# Reading an antibody interface through point mutations

The target, a bacterial CDGSH iron-sulfur domain-containing protein: MPTTRITVQNNGSLRVEGDFEIADAEGRVFGLAGRTRVTLCRCGQSKDKPFCDSAHKTCGFDSVVIARDLPPPAPKPAPPVASPPVAPPTA

The starting antibody Fv: VH: EVQLQQSGPELVKPGASVKVSCKASGYTFTDGLMYWVKQSHGKSLEWIGYIRPKKDEASYNQKFKGKATLTVDKSSSTAFMHLNSLTSEDSAVYYCARYFTDDDGRSIYWGQGTSVTVSS VL: DIVLTQSPASLAVSLGQRATISCKASQSLDGGVYDDLNWYQQKPGQPPKLLIYAGSLRGSAIPARFSGSGSGTDFTLNIHPVQEEDAATYYCQQYHEEPDTFGGGTKLEIK

Modelled complex:
């Protein structure tokens, strides 16, 4: 079982439930006042971002999401390899 | 200057149908949702459903599925609610409504209401 | 469906005093940070007017004498000071789960 579940609500917010922190760009953590569930804006119209204020209902936000497998992540670049010694010419 | 202008009162017999119109002006009709609400005389309000004009997609209160059909005509910026198989329990004032958000907060613009009376 | 129970069904309040209207939900309306509850004012022959959204946020151009409070299942609309034009019926409405539902209303009379 995940300790945190994020549910994408059709035409609406992201619902975050469980054991989590929300931090700003400087790493400072929001006080959640004991909440184990919050909703985050997906429509971009909330007046209190990142939190949902139900603006998606007023803007007619249109997003229906069906879960799927994501493609594999891109491979990491290999570390630089030491150059092999130059072989002496063969005569 | 947002305005929602509804069609006039309807007096109909049981078993008939009625189509209530709601003409929108003062905003881009395809933005947002159009809500429909029923208010029987002396009673509270009931949510019928809404329509998303951009996609012509409706969502309904289960109580009104089969009773109400919501449609739009984008070219005339008009939303419609069709009620079929009318009974005395359908007698009510019906409203269309649209939410807006501005710098001062959220508001709702309502049509003036359409009275539907189903006479015995 | 979520049931909203308003109390009292009616009240009479003297000009300048505080009116307090309760709305109780059959299940939590917690939307995360805000609650999924509106308050409306309706005068006879008029459509409803939005007063409070998100449980506690005033609608556009709504005077500060209207305030919403509460959380979870218990919500309160306060009107202070009450003015003559506040005579109306007040409704709460939830949008936490479809179908949206309304309370039964509370009629406020002055005097």
């Amino acid at each position: 079982m995940p300790t945190t579940r994020i549910t994408v609500q059709n035409n609406g917010s992201l619902r975050v439930e469980g054991d989590f922190e929300i931090a700003d760009a400087e790493g400072r953590v929001f006080g959640l006042a004991g909440r184990t569930r919050v909703t985050l804006c997906r429509c971009g119209q909330s007046k209190d971002k990142p939190f949902c204020d139900s603006a998606h209902k007023t803007c007619g936000f249109d997003s229906v999401v069906i879960a799927r497998d994501l493609p594999p992540p891109a491979p990491k670049p290999a570390p630089p390899v030491a150059s092999p010694p130059v072989a002496p010419p063969t005569a | 200057e947002v305005q929602l202008q509804q069609s006039g009162p309807e007096l109909v017999k049981p078993g008939a149908s009625v189509k209530v119109s709601c003409k929108a002006s003062g905003y881009t009709f395809t933005d947002g949702l159009m809500y429909w609400v029923k208010q029987s005389h002396g009673k509270s309000l009931e949510w019928i459903g809404y329509i998303r004009p951009k996609k012509d997609e409706a969502s309904y209160n289960q109580k009104f599925k089969g009773k109400a059909t919501l449609t739009v005509d984008k070219s005339s910026s008009t939303a419609f609610m069709h009620l079929n198989s009318l009974t005395s329990e359908d007698s009510a004032v019906y409203y269309c409504a649209r939410y807006f958000t501005d710098d001062d907060g959220r508001s709702i613009y309502w049509g003036q209401g359409t009275s539907v009376t189903v006479s015995s | 469906d979520i049931v909203l129970t308003q109390s009292p069904a009616s009240l009479a309040v003297s000009l300048g005093q505080r009116a307090t209207i309760s709305c109780k939900a059959s299940q939590s309306l917690d939307g995360g940070v805000y609650d999924d509850l509106n308050w409306y004012q309706q005068k006879p022959g008029q459509p409803p007017k939005l007063l409070i959204y998100a449980g506690s946020l005033r609608g556009s151009a709504i005077p500060a004498r209207f305030s919403g409070s509460g959380s979870g299942t218990d919500f309160t609309l306060n009107i202070h000071p009450v003015q003559e034009e506040d005579a109306a019926t007040y409704y709460c409405q939830q949008y936490h789960e479809e179908p949206d539902t309304f309370g039964g209303g509370t009629k406020l009379e002055i005097k």

The site runs mainly from K47 to D62 of the target, through loops and a short helical stretch, and takes in the nearby segment from R35 to T39. It offers basic side chains (R35, R37, K47, K57), acidic ones (D48, D53, D62), the hydroxyls of S54 and T58, and exposed backbone.

Antibody residues carry the label VH or VL and are numbered sequentially along each chain, while unlabelled residues belong to the target. Each mutant is compared with the parent, the best design up to that point. All structures and effects on binding described here come from computation, and none has been measured.

## 1. VL G55S

VL G55 lies in CDR-L2 and has no steady contact with the target. Serine adds a small polar side chain there, and predicted binding is essentially unchanged.

The serine does not engage the target either. Some contacts shift elsewhere: VL D36 gains a hydrogen bond to S54, for example, while VL D30 loses one to R37. The position is probably too far from the target for so small a change to matter, and the parent keeps its glycine.

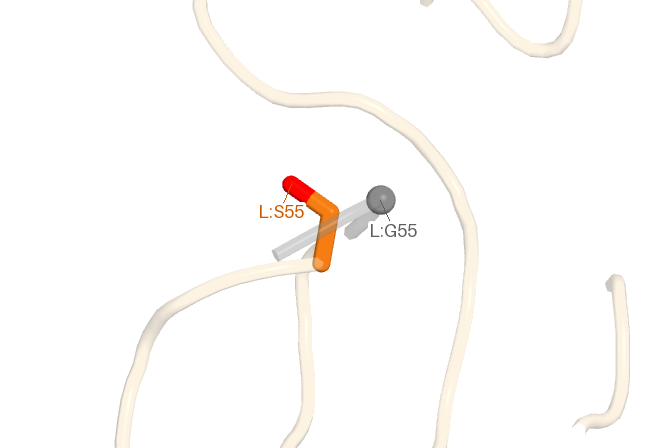
VL G55S, with no target residue near enough to draw; close-ups show the old side chain in gray, the new one in orange and target residues in blue. These views use one predicted model apiece and draw its polar contacts as dashes; a bond that most other predictions lack is treated as absent in the text.

## 2. VH Y99F

In CDR-H3, VH Y99 rests against T58. Phenylalanine keeps the ring and removes its hydroxyl. The mutation is predicted to be tolerated, with no clear gain.

VH F99 lies against T58 just as tyrosine does, although a backbone hydrogen bond from VL V33 to R35 drops out. The ring seems to supply the contact, with little help from the hydroxyl. The parent stays as it is.

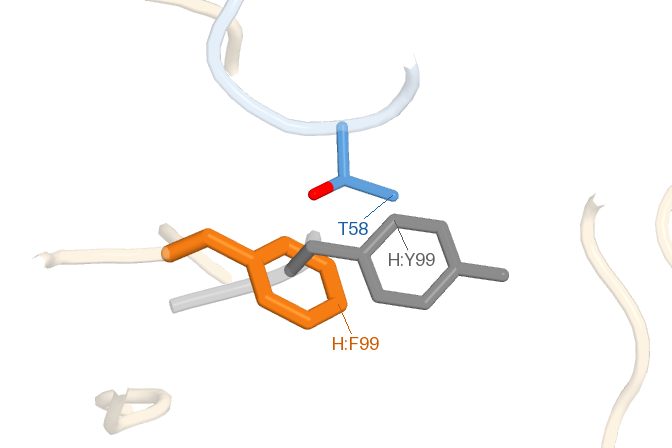
VH Y99F beside target T58.

## 3. VH R106L

VH R106, also in CDR-H3, forms a salt bridge with D53, hydrogen-bonds to its backbone, and lies against S54 and T58. With leucine in its place, the design ranks worse.

The model gives no reliable arrangement for this mutant, so its contacts cannot be read. Leucine has neither a charge nor side-chain hydrogen-bond donors, and losing the hold on D53 is a plausible cause. Arginine is retained.

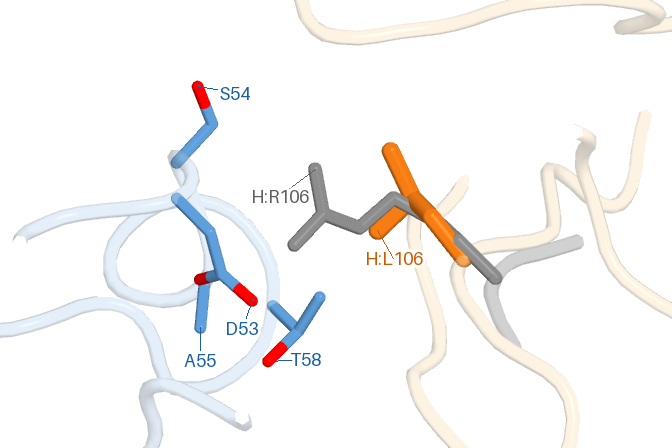
VH R106L with target D53, S54, A55 and T58.

## 4. VH T101A

VH T101 in CDR-H3 touches K47 and hydrogen-bonds to T58. Alanine removes its hydroxyl and a methyl group, leaving predicted binding about the same.

VH A101 only grazes T58, so the threonine's contacts appear to contribute little on balance. A hydrogen bond can be worth little when water could satisfy the same groups in the unbound proteins. The mutation is not carried forward.

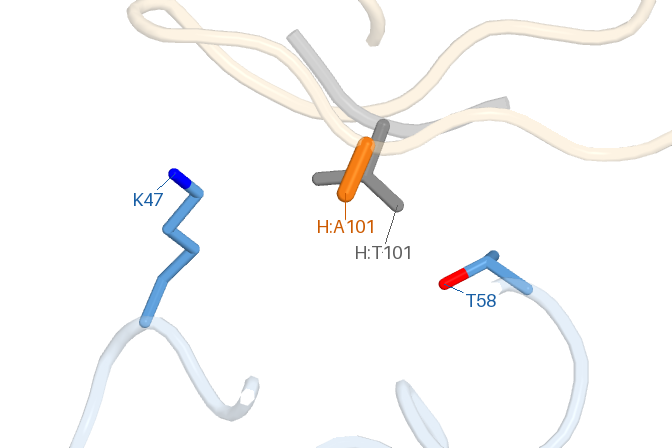
VH T101A with target K47 and T58.

## 5. VL Y95W

VL Y95 in CDR-L3 sits against S54 and K57, and its backbone hydrogen-bonds to K57. Tryptophan offers a larger ring system, and the predicted effect is positive.

VL W95 preserves these contacts and also reaches T58. The broader indole probably covers more of this surface, including the nonpolar parts of the lysine and threonine side chains. This mutant becomes the parent.

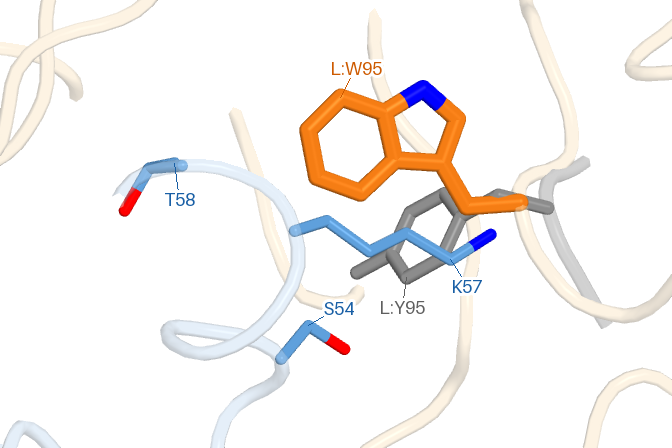
VL Y95W with target S54, K57 and T58.

## 6. VL D36N

In the current parent, VL D36 of CDR-L1 hydrogen-bonds to S54. Asparagine has nearly the same shape but no charge. This substitution is predicted to weaken binding.

VL N36 makes no steady target contact, and VL W95 loses its backbone hydrogen bond to K57. VH R106 picks up a bond to S54, apparently without making up the difference. A carboxylate is a stronger hydrogen-bond acceptor than an amide, and it may also benefit from the positive charge of K57. Aspartate stays.

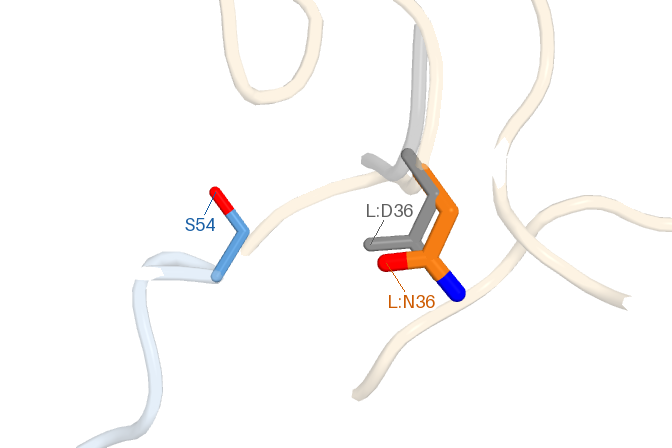
VL D36N near target S54.

## 7. VL G32L

VL G32 in CDR-L1 uses its backbone to hydrogen-bond to R35. When it becomes leucine, predicted binding is reduced.

The backbone bond survives, and the new side chain meets R15, R37, V38 and T39, so the contacts alone do not explain the result. A bulky, branched group may crowd the loop or shield polar groups without offering them partners. Touching more of the target does not guarantee a better fit, and the mutation is dropped.

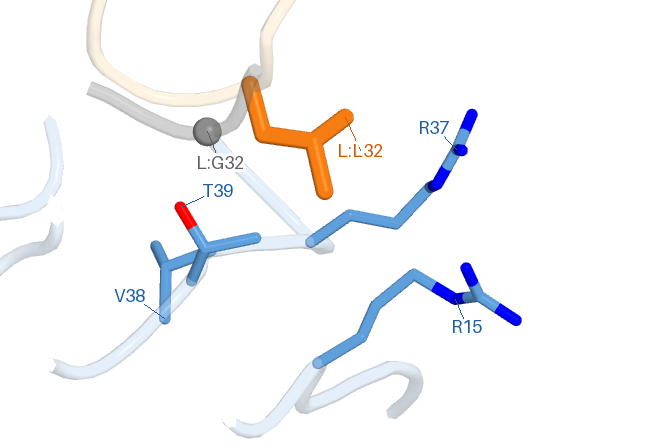
VL G32L among target R15, R37, V38 and T39.

## 8. VH L33K

VH L33 in CDR-H1 lies against G60. Lysine replaces this hydrophobic side chain with a longer, charged one, a change predicted to be damaging.

No trustworthy binding geometry emerges, which makes any explanation tentative. Glycine leaves the target's backbone open to close packing, and leucine may cover it better than a flexible chain whose charged tip needs water or an acidic partner. The parent keeps leucine.

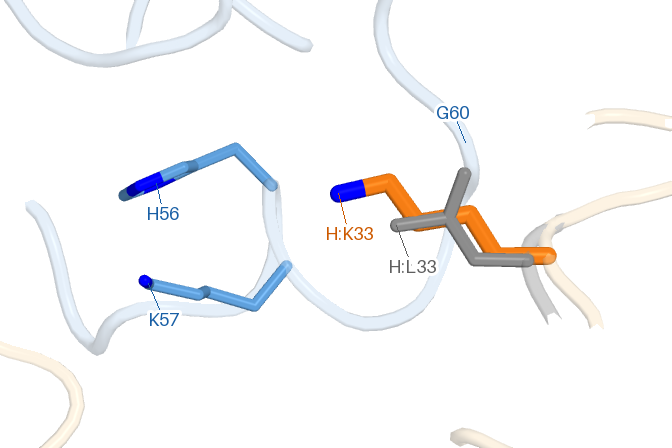
VH L33K with target H56, K57 and G60.

## 9. VL D100Y

VL D100 in CDR-L3 makes only glancing contact with K57. The tyrosine mutant ranks better.

VL Y100 settles against K57, so this lysine now contacts aromatic residues at both VL 95 and VL 100. An acid might seem the natural partner for lysine, but the aspartate hardly engages it. A ring can lie along the lysine's hydrocarbon chain, which likely explains the gain. The new parent carries VL Y95W/D100Y.

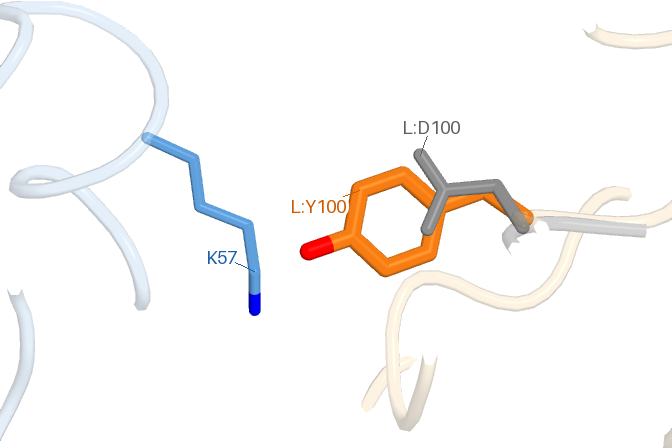
VL D100Y beside target K57.

## 10. VL D30W

VL D30 in CDR-L1 now holds R37 through a salt bridge and a hydrogen bond from its own backbone. Tryptophan exchanges the charge for a large aromatic surface. The predicted effect is negative.

VL W30 leans on R35 and gives up the bonds to R37, while VL W95 loses contact with S54. In contrast to VL D100, this aspartate has a working charge partner, and the new packing apparently cannot replace it. The parent is unchanged.

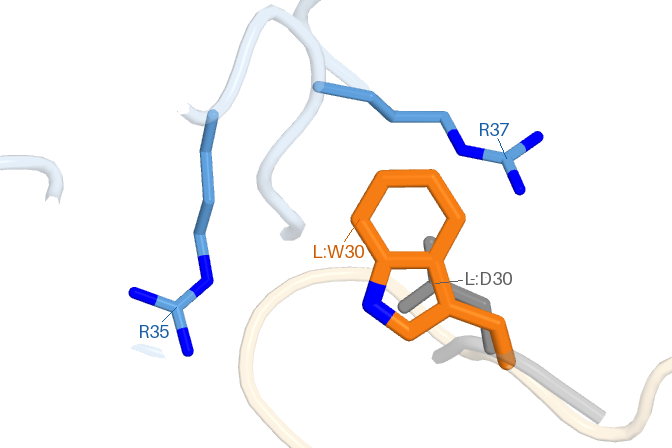
VL D30W with target R35 and R37.

## 11. VL W95N

VL W95 spans S54, K57 and T58, with a backbone hydrogen bond to K57. Putting the small, polar asparagine here is predicted to weaken binding.

VL N95 keeps its contacts with K57 but reaches neither S54 nor T58. VL Y100 also comes away from K57, and VH R98 loses its bond to the T58 backbone, although VL D36 gains a salt bridge with K57. Together with the tyrosine comparison, this suggests that broad side-chain coverage matters here and may steady neighbouring contacts. Tryptophan remains.

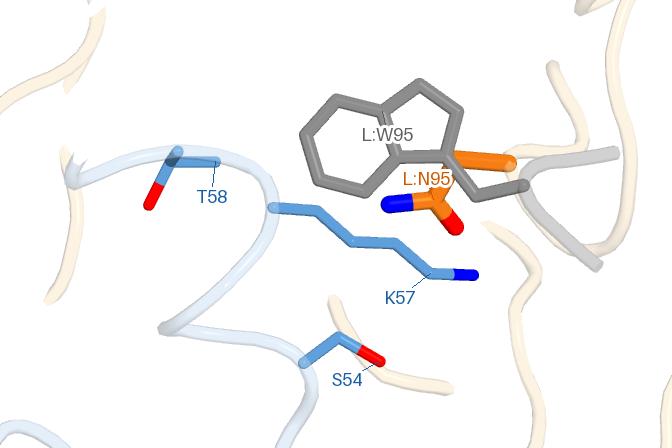
VL W95N with target S54, K57 and T58.

## 12. VL G32S

VL G32, whose backbone bonds to R35, is this time replaced by serine. The mutant ranks about level with the parent.

VL S32 retains that bond, touches V38 and T39, and hydrogen-bonds to the T39 backbone. VL D36 also pairs with K57. These additions bring no net gain, perhaps because they are offset by the loss of glycine's backbone freedom. The position seems to accept a small polar group more readily than leucine's bulk. Glycine is kept.

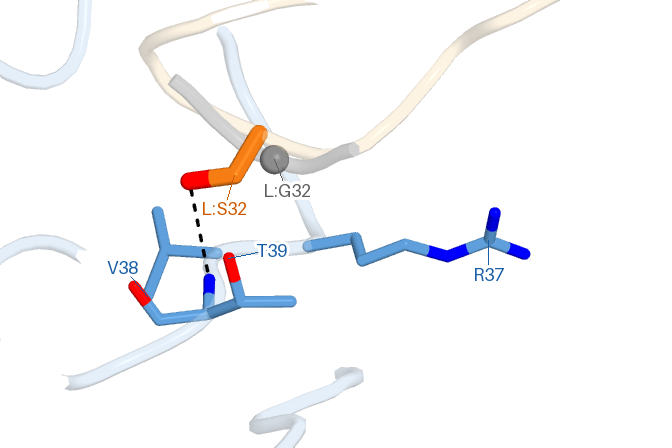
VL G32S with target R37, V38 and T39.

## 13. VH R106N

In this parent, VH R106 binds D53 by both charge and a hydrogen bond to its backbone, hydrogen-bonds to S54, and rests on T58. Asparagine is still polar, but shorter and neutral. Predicted binding is sharply reduced.

VH N106 merely brushes T58, and VL Y100 loses its contact with K57. Hydrogen-bonding ability alone seems insufficient without the reach and charge needed to engage D53. The mutation is discarded.

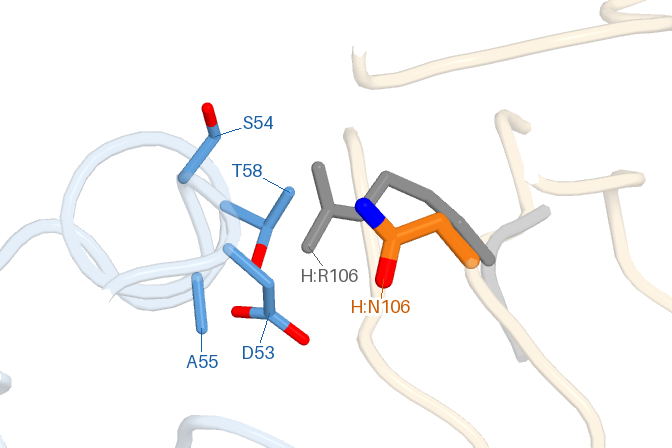
VH R106N with target D53, S54, A55 and T58.

## 14. VH R106S

Serine is the next replacement for VH R106, the partner of D53, S54 and T58. This mutant ranks far worse than the parent.

Only a faint contact with T58 remains at this position. The losses extend to VH R98 with the T58 backbone, VL W95 with S54, and VL Y100 with K57. Leucine, asparagine and serine all lack arginine's length and charge, and all rank below it. Arginine appears to anchor this part of the interface, and it stays.

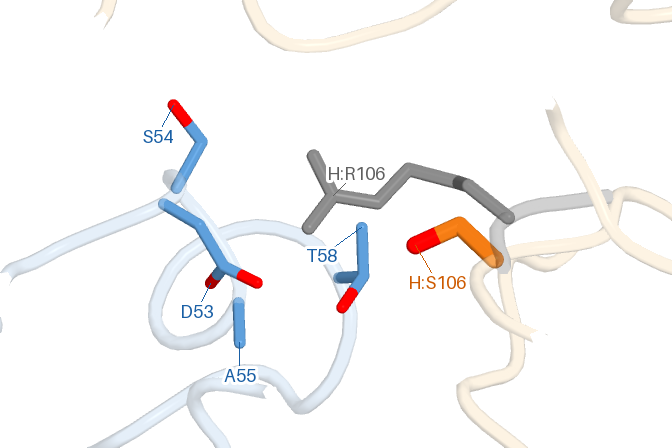
VH R106S with target D53, S54, A55 and T58.

## 15. VL G31M

VL G31 in CDR-L1 hydrogen-bonds to T39 through its backbone. Methionine adds a long, flexible side chain, and the change is predicted to be advantageous.

VL M31 keeps that bond, adds a backbone-to-backbone hydrogen bond with T39, and lays its side chain against D53. Elsewhere, VH T101 reaches A55 and VL D36 forms a salt bridge with K57. Methionine probably fills available space while helping to seat the loop against the target's strand. The parent now carries VL G31M/Y95W/D100Y.

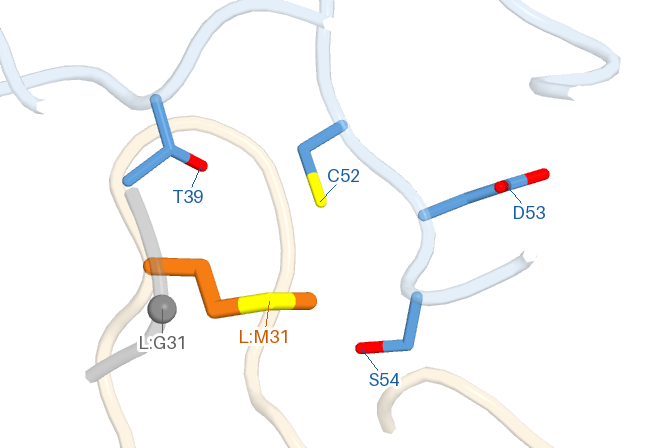
VL G31M with target T39, C52, D53 and S54.

## 16. VL Y100P

VL Y100 lies against K57. Proline removes the aromatic ring and restricts the backbone of CDR-L3. The predicted effect is strongly negative.

VL P100 has no steady contact with the target. VL D36 and VL W95 both lose S54, which now meets VH R106 and VL M31, and VH T101 leaves A55. Like aspartate, proline fails to cover K57, and the wider rearrangement suggests that it may also distort the loop. Tyrosine is retained.

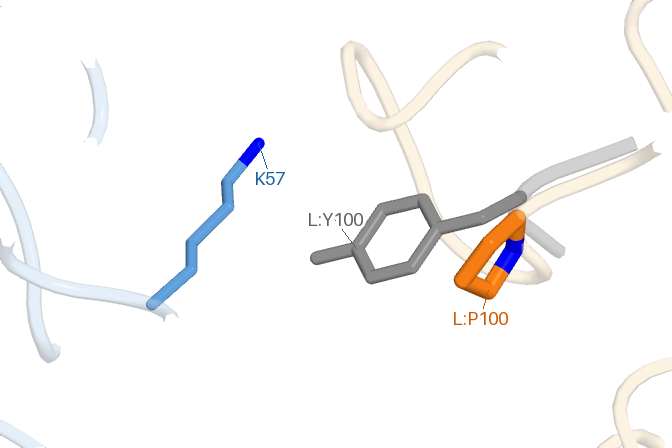
VL Y100P near target K57.

## 17. VH G32D

VH G32 in CDR-H1 makes a backbone-to-backbone hydrogen bond with C59. With aspartate at this position, predicted binding is reduced.

VH D32 loses that bond and only skims T58 and C59. VH L33 gains a backbone bond with T58, but VH R98 loses its own bond there, VH R52 no longer packs against D62, and VH T101 leaves A55. Glycine likely permits a close backbone approach that a charged side chain disrupts. The mutation is not kept.

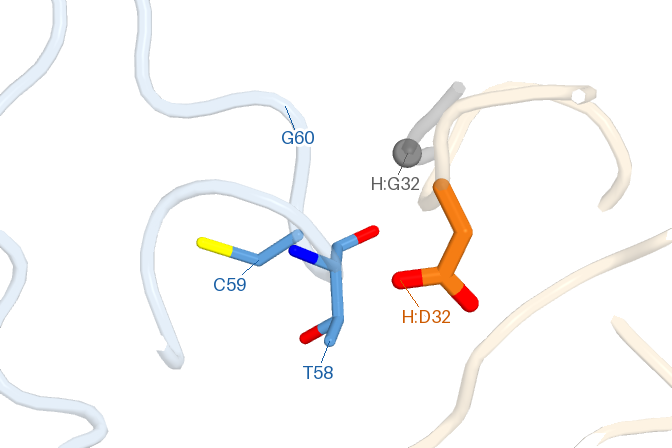
VH G32D with target T58, C59 and G60.

## The resulting design

The best design carries VL G31M/Y95W/D100Y and leaves VH unchanged. It ranks far better than the starting Fv, although confidence in its modelled interface is only moderate.

Its sequence: VH: EVQLQQSGPELVKPGASVKVSCKASGYTFTDGLMYWVKQSHGKSLEWIGYIRPKKDEASYNQKFKGKATLTVDKSSSTAFMHLNSLTSEDSAVYYCARYFTDDDGRSIYWGQGTSVTVSS VL: DIVLTQSPASLAVSLGQRATISCKASQSLDMGVYDDLNWYQQKPGQPPKLLIYAGSLRGSAIPARFSGSGSGTDFTLNIHPVQEEDAATYYCQQWHEEPYTFGGGTKLEIK

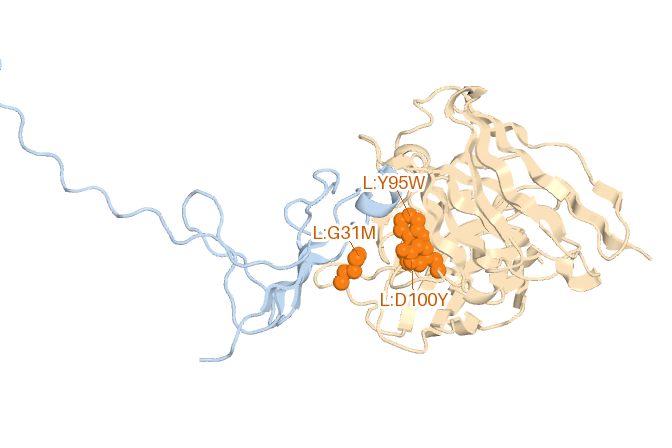
The whole final complex, with the target in pale blue, the antibody in pale orange and the side chains that differ from the start as orange spheres.

## What the predictions favor

The patch formed by D53, S54, K57 and T58 appears to carry the interface. The predictions favor arginine at VH 106 to engage D53, tryptophan at VL 95 to span S54, K57 and T58, and tyrosine at VL 100 to cover K57. Aspartate is preferred at VL 36, beside S54 and K57, and at VL 30, opposite R37.

On either side, close backbone contacts matter. Methionine suits VL 31 next to T39 and D53, while VL 32 favors something small, either glycine or serine. Glycine at VH 32 and leucine at VH 33 suit the stretch at C59 and G60. There is more latitude at VL 55, VH 99 and VH 101, where the modest substitutions tried make little predicted difference.

The predictions argue against removing charges that have established partners, shrinking the ring at VL 95, placing proline at VL 100, adding bulk at VL 32, or introducing charge at VH 32 or VH 33. Added size is favored where it extends packing and leaves the existing polar contacts intact.